# Side-chain swaps in a minibinder against a Gallaecimonas glycine cleavage system transcriptional repressor

Target, the glycine cleavage system transcriptional repressor from Gallaecimonas: MRHLALCVFGPDKPGIVEKLSRLVFDHQGSWYGASLAHLAGRFAGIVDVKVPEEHYSAFAAALQDIDELDIRIAEGNLAPGTGNCRDVTLNLVANDRTGIVHELTSTLSRLGVNIEEMTTGCHPGHNYGELFFAKARLKVPAEVKLDAIRQQLEDCGDDWMLELDE

Starting minibinder, 73 residues: SEQSHRDQKVLRKAVKEFKKQYKENHPDYSEENEEDRIYLAQKALLFMKLFREYRRQGVSSAEAVAILMKILQ

Computed backbone of the complex, before any changes:
């Protein structure tokens, strides 16, 4: 069995996941997981699969034949253990401004906190201006206190409304 | 500063309670409705801004919370 990561990019159209799952099934593969999304008029993400060695070449060719999709095939790896880390969910709501994503991510990086997943966006407010939101799944080193994370993030702005949940 | 830290703790608890009371006072509120979530988020951000303004004016944290809990519903 070859372990593969499929990086998928294409137009925002229905049936892409069905098409991918059919090819995995037809080549006797196993679908381990996926992180896929529609955003900005595109469809993109990563699919974690295993395919028998004797089916690999045919599977890879079939993937590249899918019209309108750009698929990059990479070796899949077992996820390394994150040692002594905790899972923490971050929710942030603030008034949107230039650089807010960088301020958020650089603060977390200085604290040694890894972002495993992050979804961000902007919403029209009821007043003038836009709201920024972020939801992130974090890996927090055991020695880092949540209160320290909260304080450092709140120091980025008076209008940073945070929730941190374990 | 210790005062700023204490104010942030008070504010954090107050905003959580404000959102809870808002939902209790507005039974039409739906967590599945994006516009409802955005509106409440904006009111909560306004709560935070006005709390800090009251604090700068010398209003105690307890008085600021009591006022804002009433006027922003």
């Amino acid at each position: 069995m070859r372990h593969l990561a499929l990086c998928v990019f294409g137009p925002d159209k229905p049936g892409i996941v069905e098409k991918l799952s059919r090819l995995v099934f037809d080549h006797q593969g196993s679908w381990y997981g996926a992180s896929l999304a529609h955003l900005a008029g595109r469809f993109a993400g990563i699919v974690d699969v295993k395919v028998p060695e004797e089916h690999y070449s045919a599977f890879a060719a079939a993937l590249q034949d899918i019209d309108e999709l750009d698929i990059r095939i990479a070796e899949g790896n077992l996820a390394p253990g994150t040692g002594n880390c905790r899972d923490v969910t971050l929710n942030l709501v603030a008034n949107d401004r230039t650089g807010i994503v960088h301020e958020l991510t650089s603060t977390l990086s200085r604290l040694g906190v890894n972002i495993e997943e992050m979804t961000t966006g902007c919403h029209p407010g009821h007043n003038y201006g836009e709201l920024f939101f972020a939801k992130a799944r974090l890996k927090v080193p055991a020695e880092v206190k949540l209160d320290a994370i909260r304080q450092q993030l709140e120091d980025c702005g008076d209008d940073w409304m945070l929730e941190l949940d374990e | 500063s210790e005062q700023s830290h204490r104010d942030q703790k008070v504010l954090r608890k107050a905003v959580k309670e404000f959102k809870k009371q808002y939902k209790e006072n507005h039974p039409d509120y739906s967590e599945e409705n994006e516009e409802d979530r955005i509106y409440l988020a904006q009111k909560a951000l306004l709560f935070m801004k006005l709390f800090r303004e009251y604090r700068r004016q010398g209003v105690s944290s307890a008085e600021a919370v009591a006022i804002l809990m009433k006027i922003l519903q």

The site on the target included strand residues Val93, Ala94, His123, Leu131 and Met161, a loop bearing His126, and an acidic stretch from Glu154 to Asp159 that ran from a helix into a loop. The binder faced it with its first and second helices, and the starting design served as the first lead. All structures and binding effects described here were computed, and none was measured.

1. Leu45→Pro, in the binder's second helix, was predicted to diminish binding greatly. Leucine had rested against the target's Ala94, Asp159 and Met161, whereas the proline candidate could not be placed reliably. Proline lacks the backbone NH that a helix needs for hydrogen bonding, so it probably distorted the helix as well as removing a hydrophobic contact.

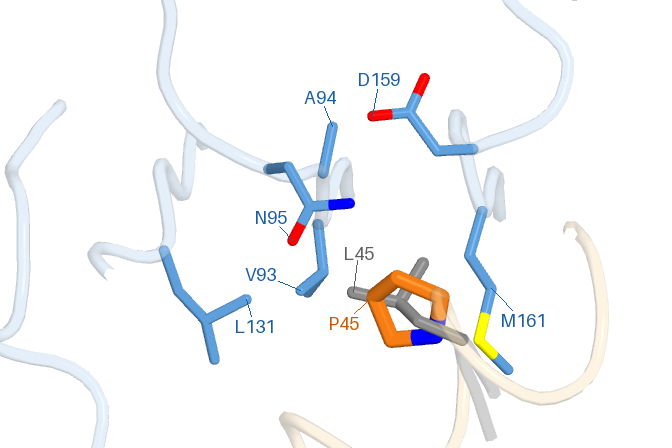
Leu45→Pro, with the old side chain in gray, the new one in orange, and target residues including Ala94, Asp159 and Met161 in blue. Throughout, dashed lines are the polar contacts of just the one model drawn; the text follows the consensus of the predictions, so the two can differ.

2. Ile38→Met, earlier in the same helix, was predicted to be harmless but no help, and the lead was unchanged. Methionine kept isoleucine's contact with the target's His123 and also reached Phe133. Either hydrophobic side chain apparently served equally well.

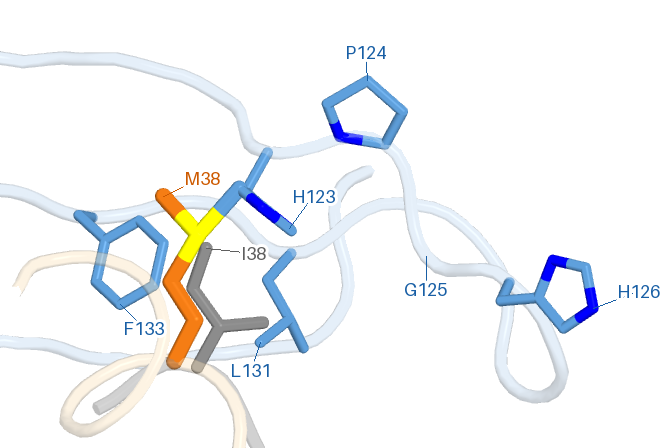
Ile38→Met beside the target's His123, Leu131 and Phe133.

3. Arg12→Asn, in the first helix, was expected to leave binding about the same and was not kept. Arginine had formed a salt bridge with the target's Glu154 while lying against the like-charged Arg150. Asparagine hydrogen-bonded to Glu154 instead, so relief from repulsion may have offset the lost bridge.

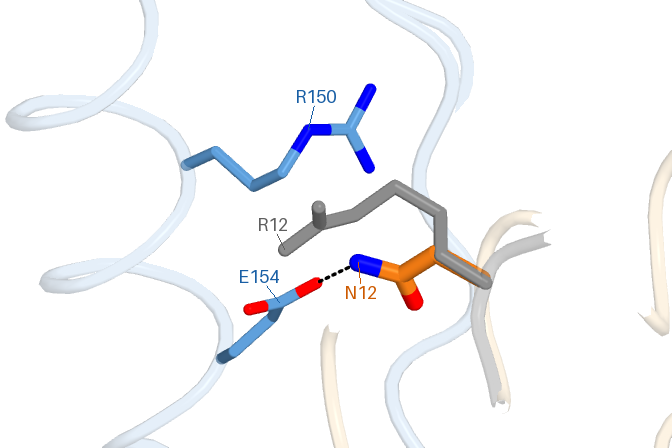
Arg12→Asn with the target's Arg150 and Glu154.

4. The Lys19→Glu candidate was expected to be a weaker binder. From the first helix, lysine had touched the target's Met161 and paired with Glu163. Glutamate yielded no dependable model of the complex, plausibly because it turned that attraction into repulsion.

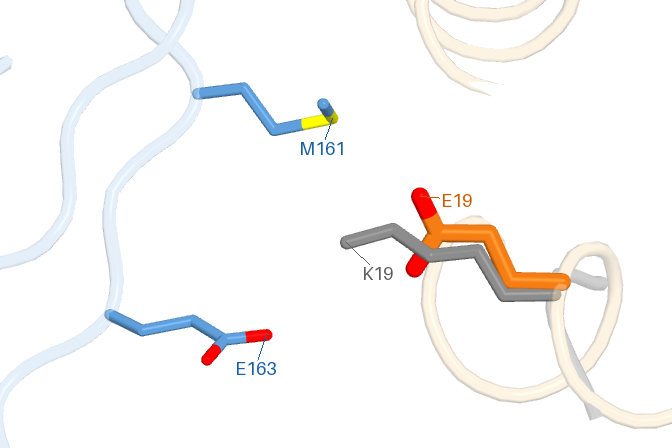
Lys19→Glu near the target's Met161 and Glu163.

5. Ala41→Tyr, in the second helix, was predicted to make little difference, so alanine stayed. Alanine had only grazed the target's Val93, Leu131 and Met161. Tyrosine lay against Val93, Phe133 and Met161, and the binder's Ile38 picked up the target's Leu131. These added contacts did not explain the flat result.

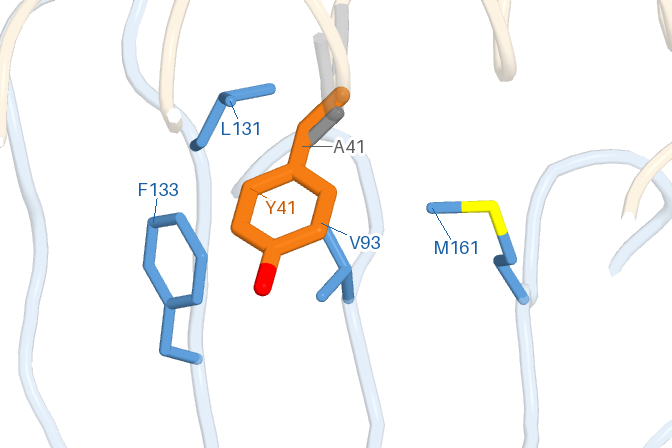
Ala41→Tyr among the target's Val93, Leu131, Phe133 and Met161.

6. Arg12→Gly was predicted to be harmful. No trustworthy bound arrangement emerged. Glycine has no side chain to replace arginine's link to the target's Glu154, and its flexibility may also have loosened the first helix.

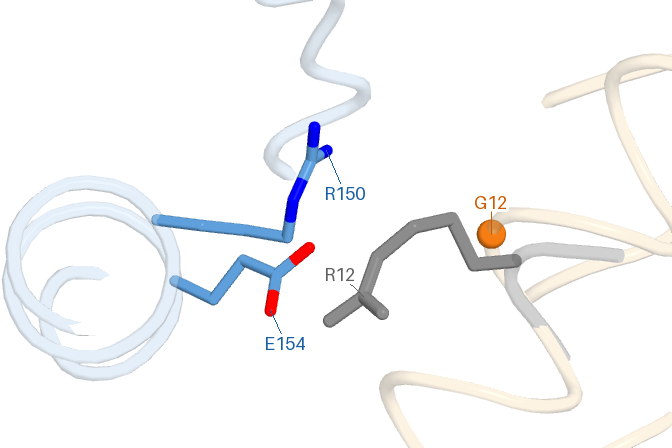
Arg12→Gly opposite the target's Arg150 and Glu154.

7. Arg12→Gln was predicted to diminish binding. Arginine's salt bridge to the target's Glu154 was no longer possible, and the binder's placement became uncertain. Because neutral asparagine had been tolerated, lost charge alone could not explain this. Perhaps the longer glutamine positioned its amide less well.

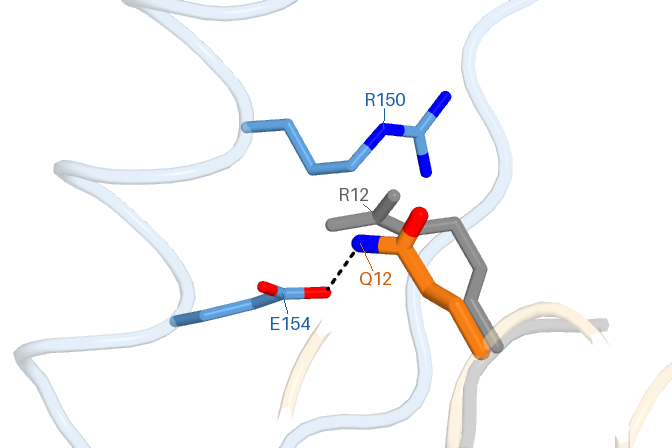
Arg12→Gln alongside the target's Arg150 and Glu154.

8. With Met48→Ile, in the second helix, the design was expected to be a weaker binder. Methionine had leaned on the target's Met161, while isoleucine gave no reliable complex. Being shorter and branched near the backbone, it may have lacked the necessary reach and flexibility.

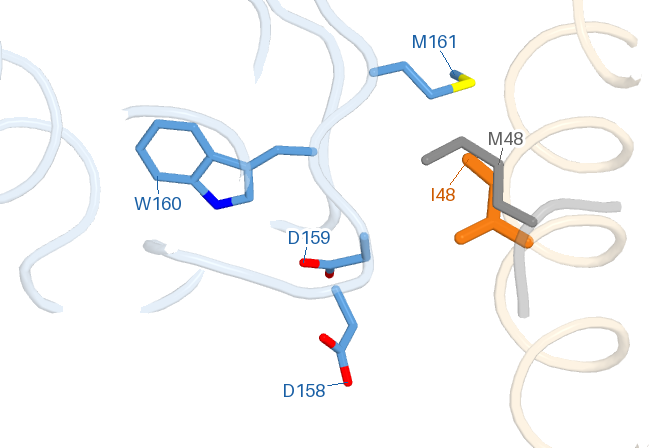
Met48→Ile by the target's Asp159, Trp160 and Met161.

9. Ile38→Gln was predicted to be harmful. Isoleucine had covered part of the target's His123, but the new contacts could not be modelled with confidence. Since the similarly sized methionine had been tolerated, glutamine's polarity was the likelier problem.

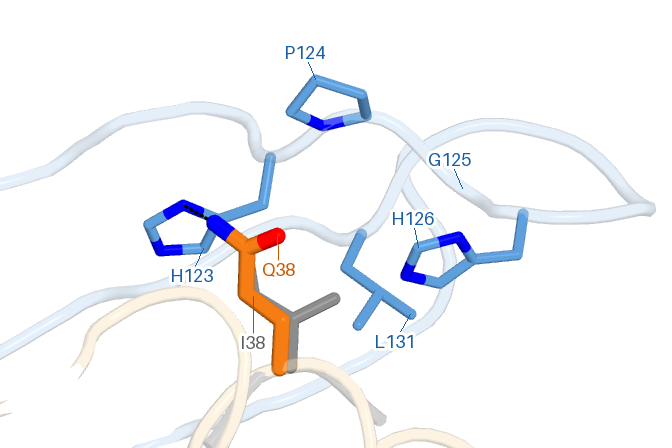
Ile38→Gln near the target's His123, His126 and Leu131.

10. Tyr39→Ser, in the second helix, was predicted to be harmless, leaving the starting design as the current lead. Tyrosine had rested on the target's His126, whereas serine made no lasting contact. That ring contact therefore seemed to contribute little.

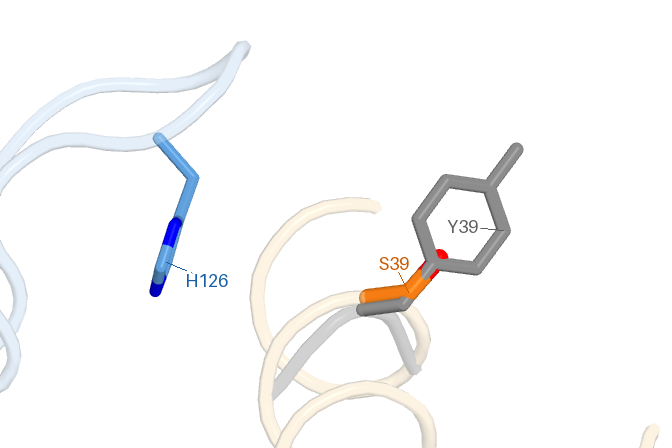
Tyr39→Ser with the target's His126.

11. Ser4→Arg, near the start of the first helix, was predicted to boost binding, and this candidate became the current lead. Serine had no consistent partner. Arginine formed salt bridges with the target's Asp155 and Asp158 and a hydrogen bond to the Glu154 backbone, as suits a long, positive side chain at an acidic patch. Elsewhere, the binder's Gln8, Leu45 and Arg56 gained contacts with the target's Glu154, Val93 and Asp158, respectively. The binder's Lys19 lost its bridge to Glu163, and its Arg52 lost a hydrogen bond to the Asp158 backbone.

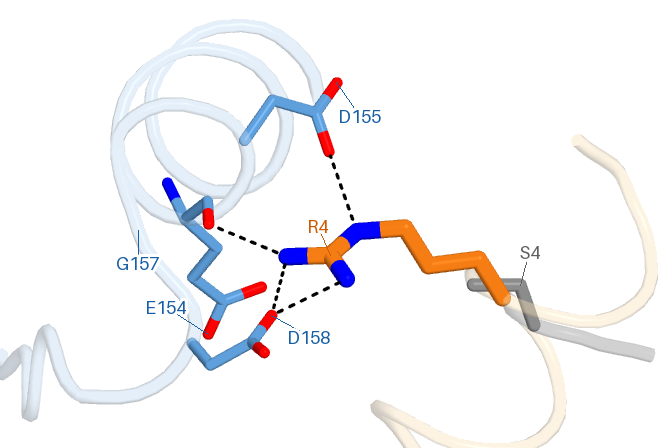
Ser4→Arg facing the target's Glu154, Asp155, Gly157 and Asp158.

12. Ala41→Leu was predicted to be helpful and was carried forward with Arg4. Where alanine had only brushed the target, leucine reached its Phe133. The binder's Ile38 also settled against the target's Leu131 and Phe133, and the binder's Glu34 against His123. A larger hydrophobic side chain probably seated this part of the helix better on the nonpolar surface.

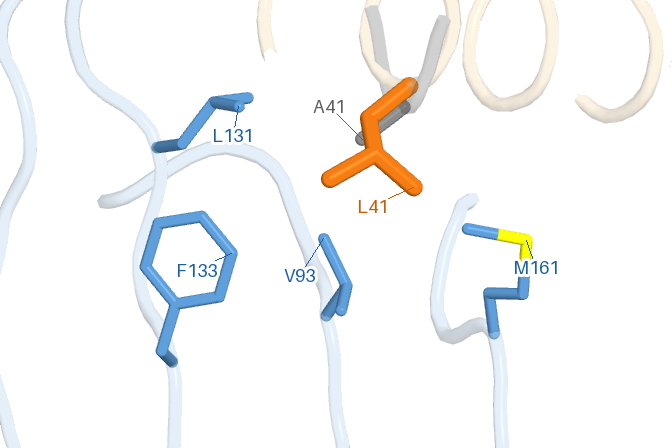
Ala41→Leu amid the target's Val93, Leu131, Phe133 and Met161.

13. Adding Arg52→Phe, in the second helix, gave a candidate expected to be a stronger binder, and it became the current lead. Both side chains lay against the target's Asp158, so the contacts did not explain the gain. Arg52 was by then no longer salt-bridged to that aspartate, which had paired with the binder's Arg4 and Arg56. A neutral ring may have eased crowding among the positive charges.

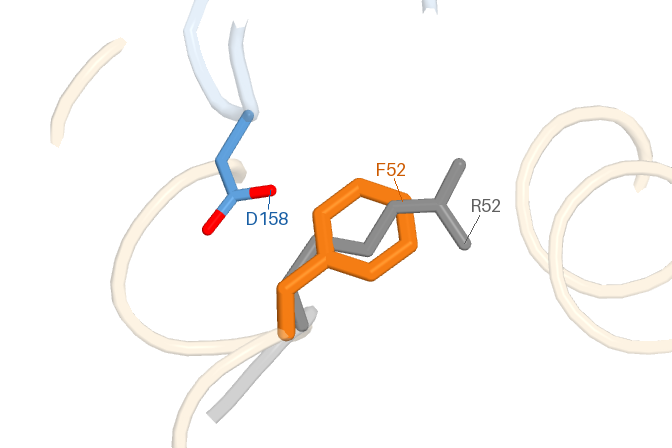
Arg52→Phe next to the target's Asp158.

14. Gln8→Asn, in the first helix, was predicted to be neutral and was not adopted. Both amides touched the target's Glu154, and the binder's His5 gained a hydrogen bond to the target's Gln151. The small difference in length seemed unimportant here.

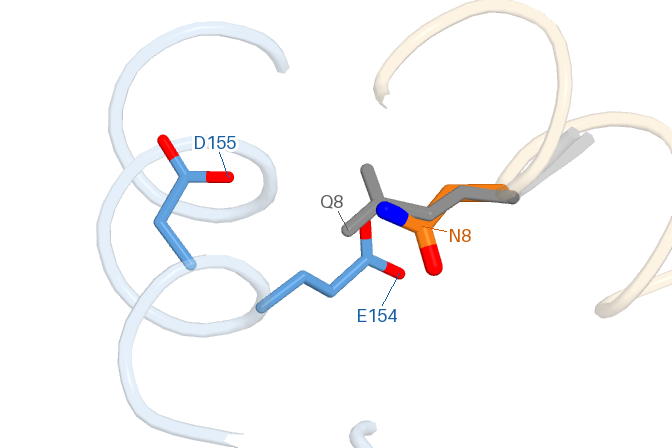
Gln8→Asn beside the target's Glu154 and Asp155.

15. Arg4→Ala was predicted to diminish binding, so arginine remained. In the current lead it had formed salt bridges with the target's Asp155 and Asp158 and hydrogen bonds to the backbone of Glu154 and Gly157. Alanine kept none of these, supporting the view that Arg4 anchored the first helix.

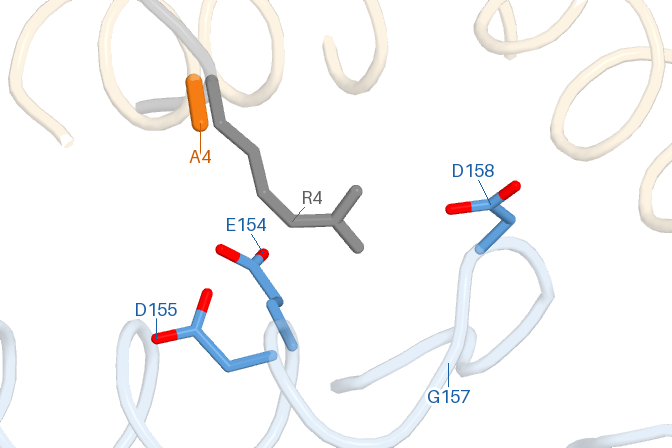
Arg4→Ala with the target's Glu154, Asp155, Gly157 and Asp158.

16. The Leu41→Trp candidate was expected to bind about as well as the current lead, which kept leucine. In that lead's model, leucine only skimmed the target's Val93, Leu131 and Met161, and its earlier Phe133 contact was no longer evident. Tryptophan pressed against Val93, Leu131 and Met161. The binder's His5 and Gln8 gained hydrogen bonds to the target's Gln151 and Asp155, respectively, and the binder's Gln42 met the target's Tyr128. As with tyrosine at this position, more contact brought no predicted gain.

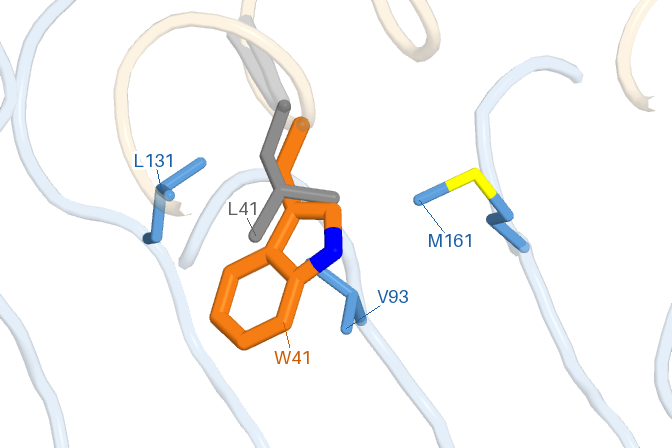
Leu41→Trp among the target's Val93, Leu131 and Met161.

17. Met48→Val was predicted to be very harmful and was dropped. Methionine had spanned the target's Asp159 and Met161, while valine reached only Met161. Together with the isoleucine result, this suggested that short, β-branched residues fitted poorly here, and their lower preference for helices may have added to the cost.

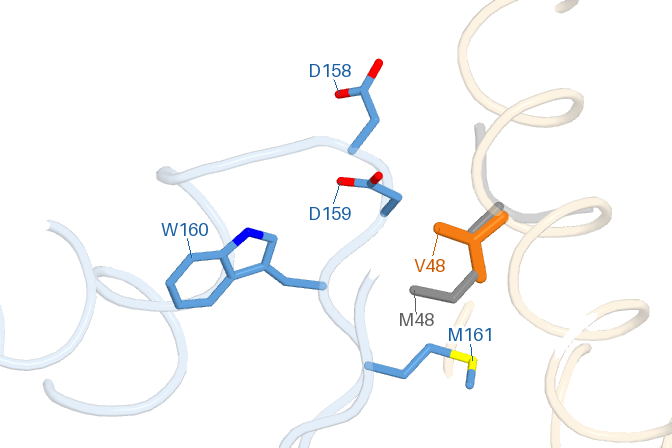
Met48→Val near the target's Asp159, Trp160 and Met161.

The best design overall carried Ser4→Arg/Ala41→Leu/Arg52→Phe and was expected to be a far stronger binder than the starting design.

Final sequence: SEQRHRDQKVLRKAVKEFKKQYKENHPDYSEENEEDRIYLLQKALLFMKLFFEYRRQGVSSAEAVAILMKILQ

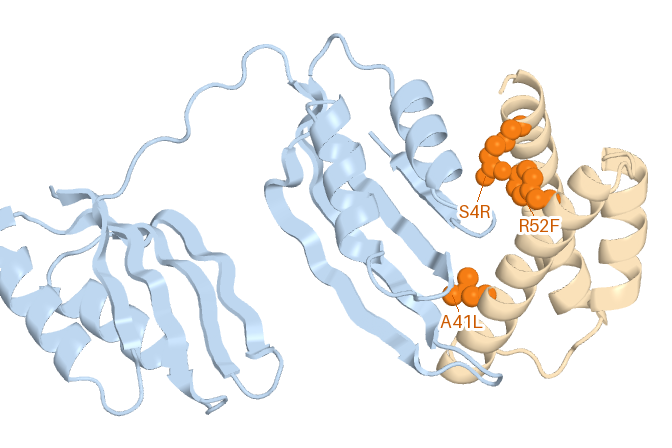
The whole final complex, with the target in pale blue, the binder in pale orange, and the side chains that differ from the start as orange spheres.

Against this target, the predictions favored a first helix that engaged the acidic stretch. That meant arginine at binder position 4, reaching the target's Asp155 and Asp158, and arginine or asparagine at position 12, meeting Glu154. On the second helix they favored hydrophobic side chains facing the target's strands: isoleucine or methionine at 38, leucine at 41 (with tryptophan comparable), leucine at 45 and the long, flexible methionine at 48. Phenylalanine was preferred to arginine at 52 in a binder whose Arg4 and Arg56 already paired with the target's Asp158. Binder positions 8 and 39 tolerated the swaps tried.

The predictions disfavored proline at binder position 45, β-branched residues at 48, polar glutamine at 38, glutamate at 19, glycine or glutamine at 12, and alanine at 4. Added bulk and extra contacts alone were no guarantee of stronger predicted binding.